# Substitutions in a nanobody designed against HypA

The target was the hydrogenase maturation factor HypA from unclassified Lachnospiraceae.

Target sequence: MARQDKKGNSMHEMSYMVRMVNLAQKTVEKELAKEPALSFRVQKIVVQVGEMTGVIPMYLHRYYPEAIKGTHLEGSELETEDLPAMVQCLDCGTEYHPGVENDYSCPKCKSIQGKVTQGRDVLLKEVVLEDL

Starting nanobody, numbered sequentially rather than by an antibody scheme: DVQLQESGGGSVQAGGSLTLSCTASGLKSDLYLMGWYRQAPGKERELIATIFGGYSTEYKDSVQGRFIITRDNTGDNTKSTVTLQMNRLKPEDTAVYYCNTLDFEDMKRTWGQGTRVTVSS

Backbone model:
Amino acid sequence: MARQDKKGNSMHEMSYMVRMVNLAQKTVEKELAKEPALSFRVQKIVVQVGEMTGVIPMYLHRYYPEAIKGTHLEGSELETEDLPAMVQCLDCGTEYHPGVENDYSCPKCKSIQGKVTQGRDVLLKEVVLEDL
Amino acid sequence: DVQLQESGGGSVQAGGSLTLSCTASGLKSDLYLMGWYRQAPGKERELIATIFGGYSTEYKDSVQGRFIITRDNTGDNTKSTVTLQMNRLKPEDTAVYYCNTLDFEDMKRTWGQGTRVTVSS
């Protein structure tokens, strides 16, 4: 597999990974603030990777062990899921998946004028805890 | 400004293979979709294959399983090369093939000049 080893690309995946870990750590801290006596560990986090981000999940998995050091996430696993692109047509309001079958345009009115509504980002979907 | 240069067109007998290449330059971001269209004589131009993010590919049913699109972003992030491997070619694949980019920031498209593929019986 040929990975483009550009400064921007490598920092792209690492930035997303650090951001997701920080959000997950904040979630855990909120749970502990509510019930400090809870005994649990983080089993995994689930991260959705937007189709339009160009993020390669293998590099997120590579960075994860380093990114979780010193956090409540140590020892946990990373799960990634694809998040498809969605566009809302600016002419008729139809929301659609841009793809080959619709020539990346609105399937109802064929307009190419659209606003991306999903798939441009990396999102923290879930932090899965395990009772100890 | 985005610029596209295509190559690899030519003539081949049915059952043969050809590889098309497209080099894009002047890319401002990494949010470009790259793809291949084709236009047979007397027909409308049709989108047949796309690639996004280096590995997210989609194909028209008529070429699925025969054509393979790949992308190589070597060098810097302002340049990209896309390859279309065309296998088990049929006479109905005869067309001018166009490279295209779609910029998801403003939904604007850029077209190459086209490269001719002729598949004879």

All structures and effects on binding came from prediction, not from laboratory measurement.

## Step 1. Tyrosine in place of Thr50

The binder's Thr50, in CDR2, lay against target Val100 and Tyr104 and hydrogen-bonded to the latter. Tyrosine here was expected to weaken binding relative to the starting design, which served as the baseline. The variant could not be placed reliably on the target, perhaps because the rigid ring was too bulky for the site.

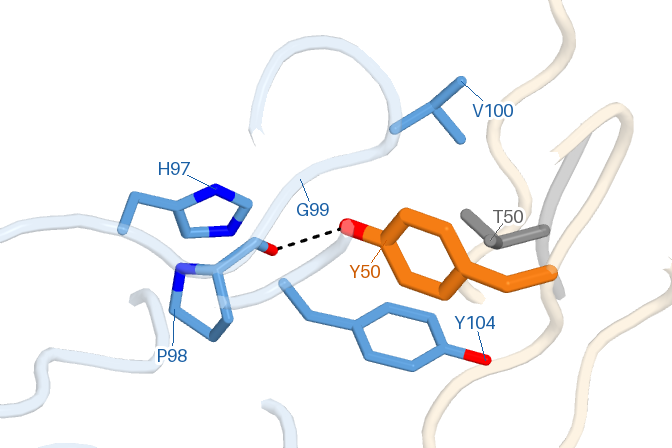
Tyrosine (orange) in place of binder Thr50 (gray), with target His97, Pro98, Gly99, Val100 and Tyr104 in blue. Throughout, dashed lines are the polar contacts of just the one model drawn; the text follows the consensus of the predictions, so the two can differ.

## Step 2. Valine in place of Glu58

Binder Glu58, in CDR2, touched target Gly99 and Val100 and hydrogen-bonded to the Val100 backbone. With valine, the modelled interaction lost a great deal of strength against the baseline. No dependable binding mode emerged. A short hydrocarbon side chain cannot accept a hydrogen bond, which probably contributed.

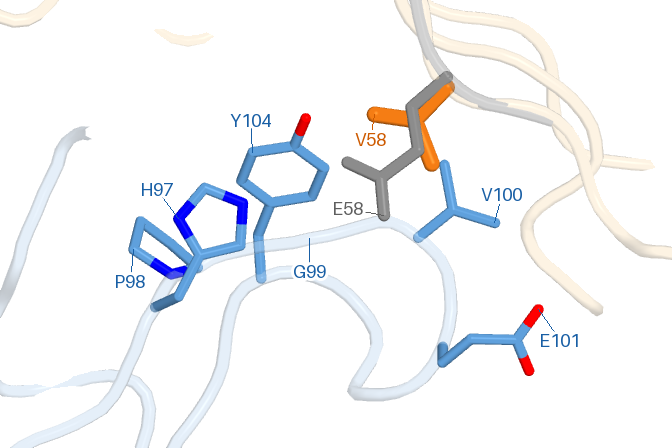
Valine in place of binder Glu58, overlaid on the earlier pose beside target Gly99 and Val100.

## Step 3. Isoleucine in place of Leu102

In CDR3, binder Leu102 rested against target Tyr104. The isoleucine variant's predicted binding was on par with the baseline, and it was not adopted. Isoleucine still met Tyr104, suggesting that the two isomers offered similar nonpolar surfaces. A new salt bridge between binder Lys60 and target Glu101 brought no evident benefit.

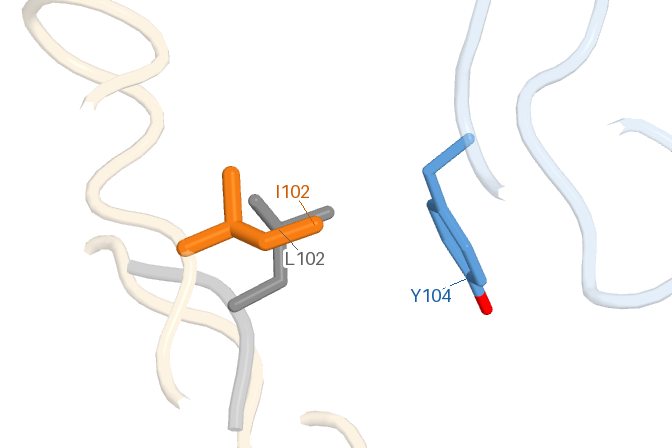
Isoleucine in place of binder Leu102, with target Tyr104.

## Step 4. Aspartate in place of Thr50

This substitution put a charge where binder Thr50 met target Val100 and Tyr104. The computed consequence for complex formation was a large loss against the baseline. The variant's placement was uncertain, but stripping water from a carboxylate beside these largely nonpolar side chains would plausibly be costly.

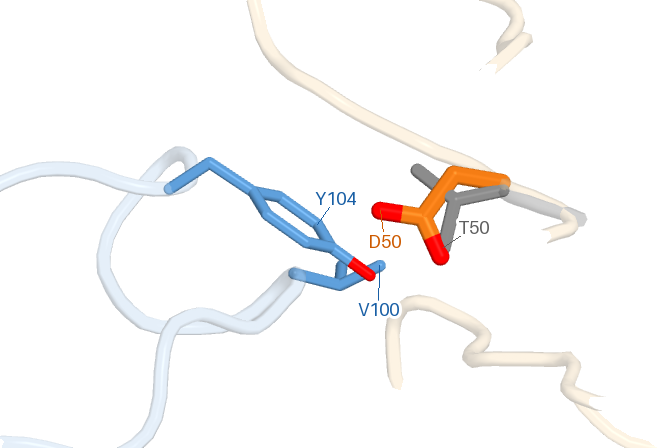
Aspartate in place of binder Thr50, overlaid on the earlier pose with target Val100 and Tyr104.

## Step 5. Alanine in place of Tyr55

The binder's Tyr55, in CDR2, leaned on target Ile56. Alanine was expected to leave binding about as it was, and the baseline stood. The small side chain made no consistent contact with the target, so the ring's packing appeared dispensable.

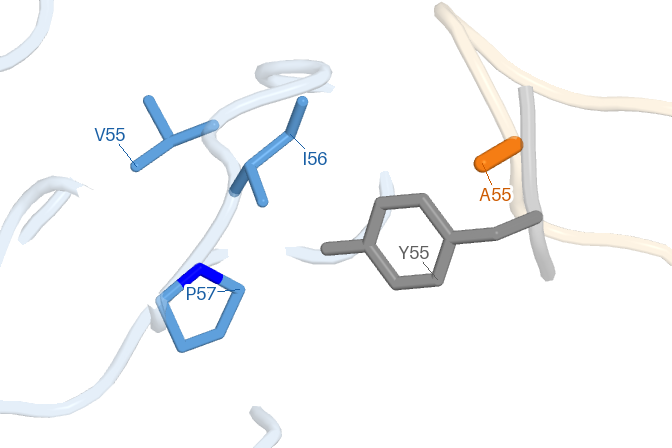
Alanine in place of binder Tyr55, near target Val55, Ile56 and Pro57.

## Step 6. Tyrosine in place of Glu58

An aromatic side chain replaced the binder glutamate that touched target Gly99 and bonded to the Val100 backbone. The predicted interaction lost strength against the baseline, and its geometry was unresolved. Tyrosine's length and hydroxyl apparently could not stand in for a flexible carboxylate.

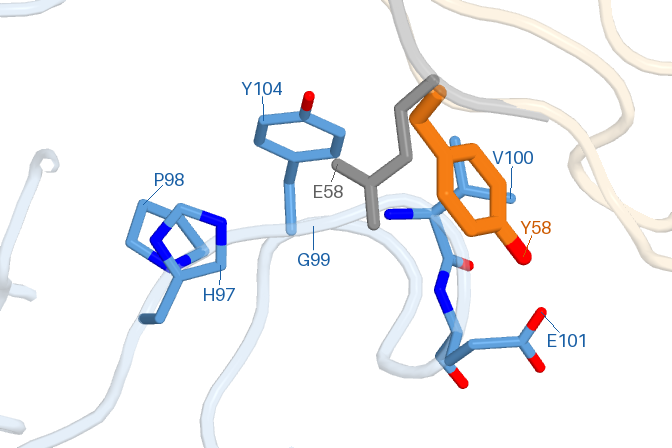
Tyrosine in place of binder Glu58, overlaid on the earlier pose beside target His97 through Glu101.

## Step 7. Asparagine in place of Glu58

Asparagine kept a polar group where binder Glu58 met target Gly99 and Val100. Its computed binding was weaker than the baseline's. No trustworthy arrangement was found. Taken with valine and tyrosine, this suggested that the target loop preferred glutamate's combination of reach and charge.

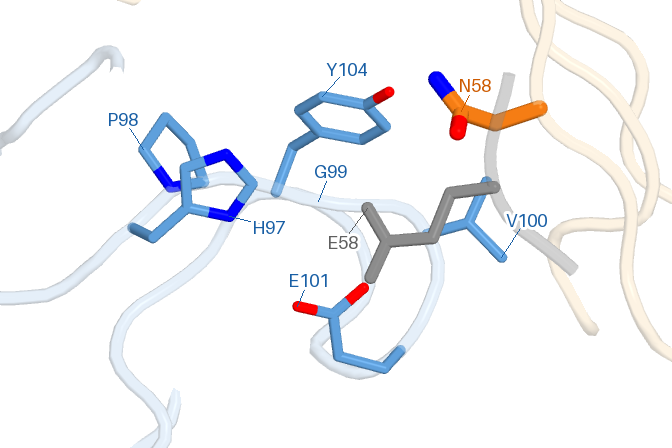
Asparagine in place of binder Glu58, with target His97 through Glu101 and Tyr104.

## Step 8. Tyrosine in place of Ser56

Binder Ser56, in CDR2, only grazed target Glu51. The predicted effect of tyrosine on complex formation was a loss against the baseline. The model was too uncertain to assign new contacts. Despite serine's light involvement, there may have been no room for a large ring.

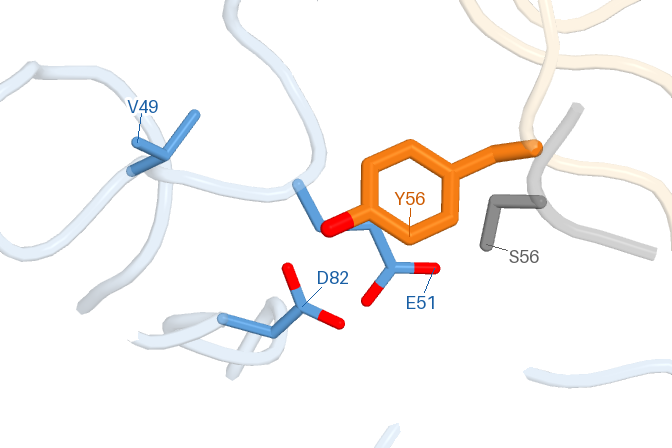
Tyrosine in place of binder Ser56, near target Val49, Glu51 and Asp82.

## Step 9. Lysine in place of Tyr55

A flexible, positively charged side chain replaced the binder ring that lay on target Ile56. Lysine was expected to make little difference to binding and was not kept. Like alanine, it found no stable partner, supporting the inference that this position contributed little.

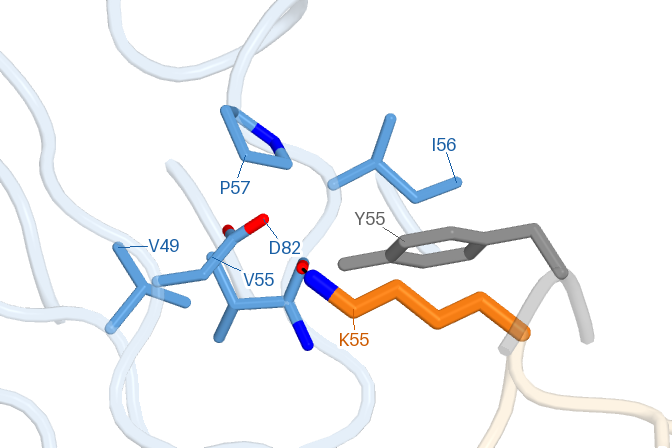
Lysine in place of binder Tyr55, near target Val55, Ile56, Pro57 and Asp82.

## Step 10. Proline in place of Glu105

The binder's Glu105, in CDR3, formed a salt bridge with target Arg120. The proline variant's modelled interaction lost strength against the baseline, and it had no well-defined placement. Proline removes the charge, but it also restricts the backbone and lacks an amide hydrogen, so it may have distorted the loop.

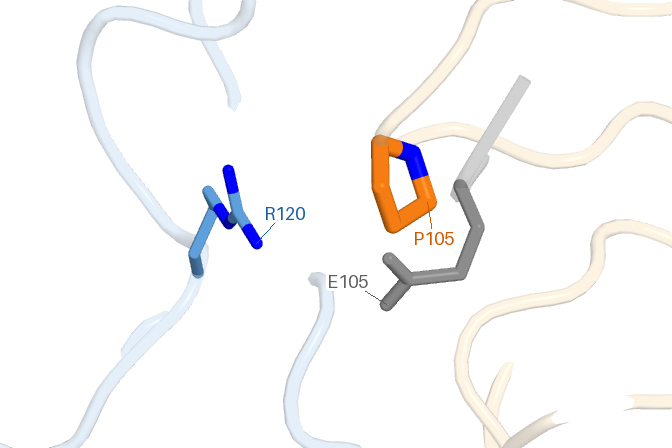
Proline in place of binder Glu105, with target Arg120.

## Step 11. Phenylalanine in place of Leu102

This substitution put a ring where binder Leu102 touched target Tyr104. Predicted binding was stronger than the baseline's, and the variant became the new baseline.

Phe102 still lay against Tyr104, but the nanobody shifted on the target. Binder Phe52 reached target Ala85, binder Phe104 reached target Val87, and binder Glu58 hydrogen-bonded to target His97. Packing was lost between binder Glu58 and target Gly99, and between binder Lys60 and target Val100. The gain may have come from pairing two aromatic rings, from the wider resettling, or from both.

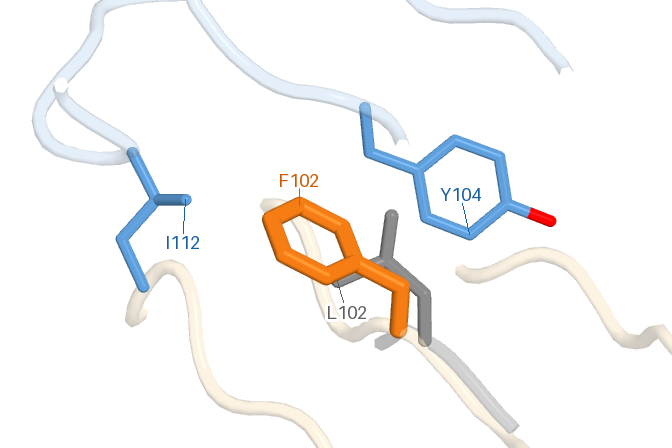
Phenylalanine in place of binder Leu102, with target Tyr104 and Ile112.

## Step 12. Histidine in place of Phe102

A smaller, more polar ring replaced binder Phe102 beside target Tyr104. The computed consequence for complex formation was no real difference, so phenylalanine stayed. Histidine only brushed target Tyr104 and Ile112, while binder Met107 gained contact with target Gln113. A flat ring may have mattered more here than tight packing.

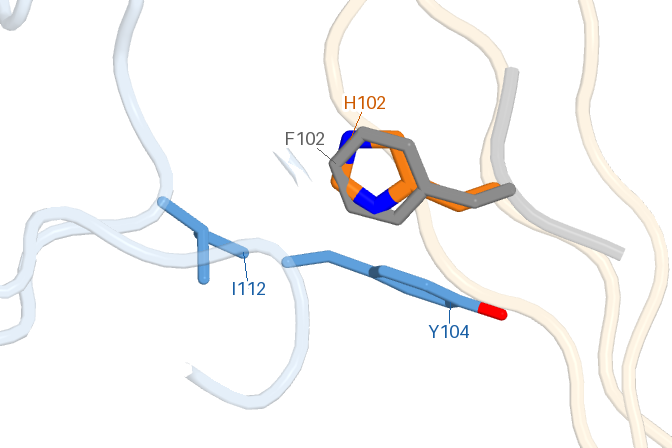
Histidine in place of binder Phe102, with target Tyr104 and Ile112.

## Step 13. Isoleucine in place of Glu105

Isoleucine removed the charge that paired binder Glu105 with target Arg120. It was expected to leave binding roughly unchanged, and glutamate was retained. Ile105 made only glancing contact with Arg120. The salt bridge thus seemed dispensable, and proline's earlier penalty more likely reflected its backbone constraints, although the two steps had different baselines.

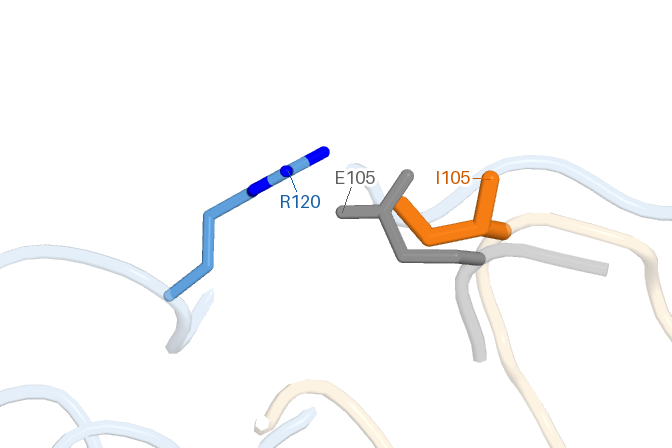
Isoleucine in place of binder Glu105, with target Arg120.

## Step 14. Glutamine in place of Thr50

In this baseline, binder Thr50 sat against target Val100 and Tyr104. The glutamine variant's predicted interaction kept about the baseline's strength, and it was not carried forward.

Gln50 preserved both contacts, touched target Gly99 and hydrogen-bonded to the backbones of target Pro98 and Val100. Binder Glu58 also settled against target His97. Being neutral and flexible, glutamine may have fitted where tyrosine and aspartate had not, with its new bonds merely repaying the cost of shedding water.

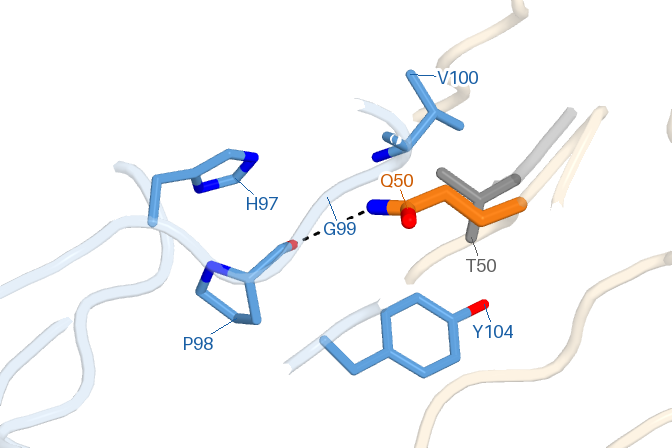
Glutamine in place of binder Thr50, with target Pro98, Gly99, Val100 and Tyr104.

## Step 15. Serine in place of Phe52

Binder Phe52, in CDR2, covered target Glu51 and Ala85. The serine variant's modelled binding was weaker than the baseline's. Serine scarcely reached Glu51 and lost Ala85, and the nanobody moved. New packing between binder Glu58 and target His97 apparently could not make up for the ring's broad surface.

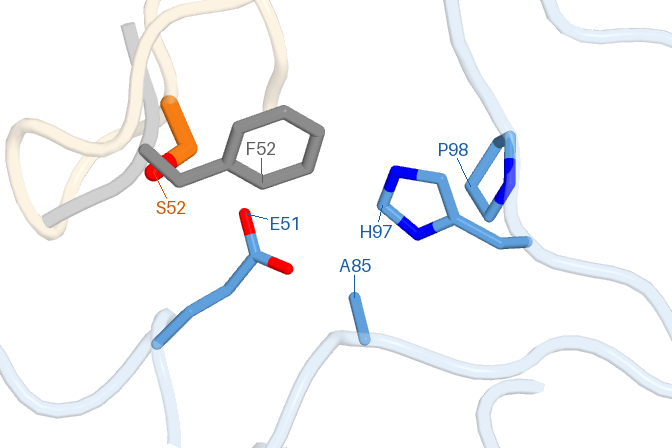
Serine in place of binder Phe52, with target Glu51, Ala85, His97 and Pro98.

## Step 16. Asparagine in place of Met107

The binder's Met107, in CDR3, lay along target Gly114 and Lys115. The predicted consequence of asparagine for complex formation was a large gain over the baseline, and the substitution was kept.

Asn107 nestled against target Ile112 and Gln113 and hydrogen-bonded to the Gly114 backbone. Elsewhere, binder Leu33 gained packing with target Pro98, and binder Glu58 with target His97. Glycine leaves its backbone accessible, and a short amide can bond there as methionine's side chain cannot. That bond may have anchored CDR3 and helped the rest of the interface close.

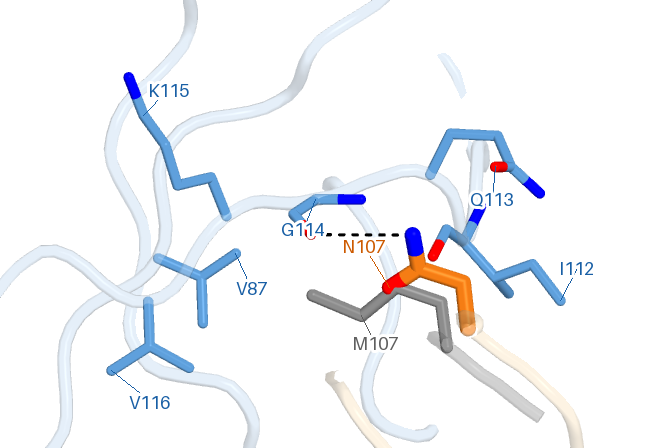
Asparagine in place of binder Met107, with target Val87 and Ile112 through Val116.

## The resulting design

The best design carried phenylalanine in place of Leu102 and asparagine in place of Met107. Its predicted binding was far better than the starting nanobody's, and its interface was modelled with moderate confidence.

Final sequence: DVQLQESGGGSVQAGGSLTLSCTASGLKSDLYLMGWYRQAPGKERELIATIFGGYSTEYKDSVQGRFIITRDNTGDNTKSTVTLQMNRLKPEDTAVYYCNTFDFEDNKRTWGQGTRVTVSS

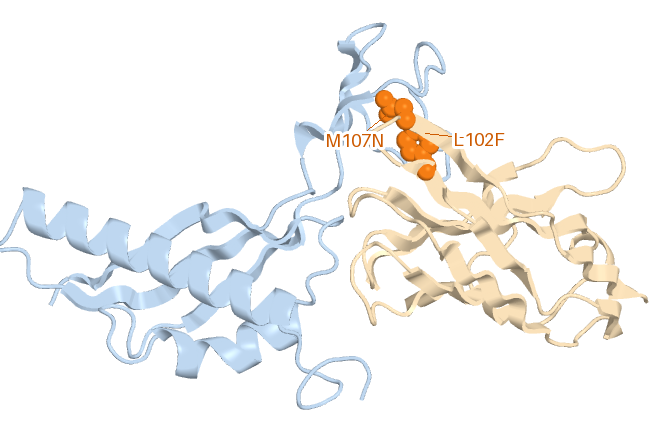
The whole final complex, with HypA pale blue, the nanobody pale orange, and its substituted Phe102 and Asn107 side chains as orange spheres.

## What HypA wanted from a binder

In CDR3, the predictions favored an aromatic ring at binder position 102, beside target Tyr104, and asparagine at 107, within bonding reach of the target's Gly114 backbone. In CDR2, they favored phenylalanine at 52, over target Glu51 and Ala85, and glutamate at 58, facing target His97 and Val100. Binder position 50 suited a neutral polar residue, either threonine or glutamine.

Other contacts in the final model were never tested by substitution. Binder Leu31, Leu33, Leu47 and Phe104 together covered a largely nonpolar surface that included target Met52, Pro98, Val100, Tyr104 and Val116. Target Asp103 took a hydrogen bond from binder Tyr37 and formed a salt bridge with binder Arg109.

Binder position 55 tolerated alanine and lysine, and position 105 tolerated isoleucine, so a visible contact was not always an important one. The predictions favored avoiding tyrosine or aspartate at binder position 50, serine at 52, tyrosine at 56, proline at 105, and all three replacements tried at 58, especially valine.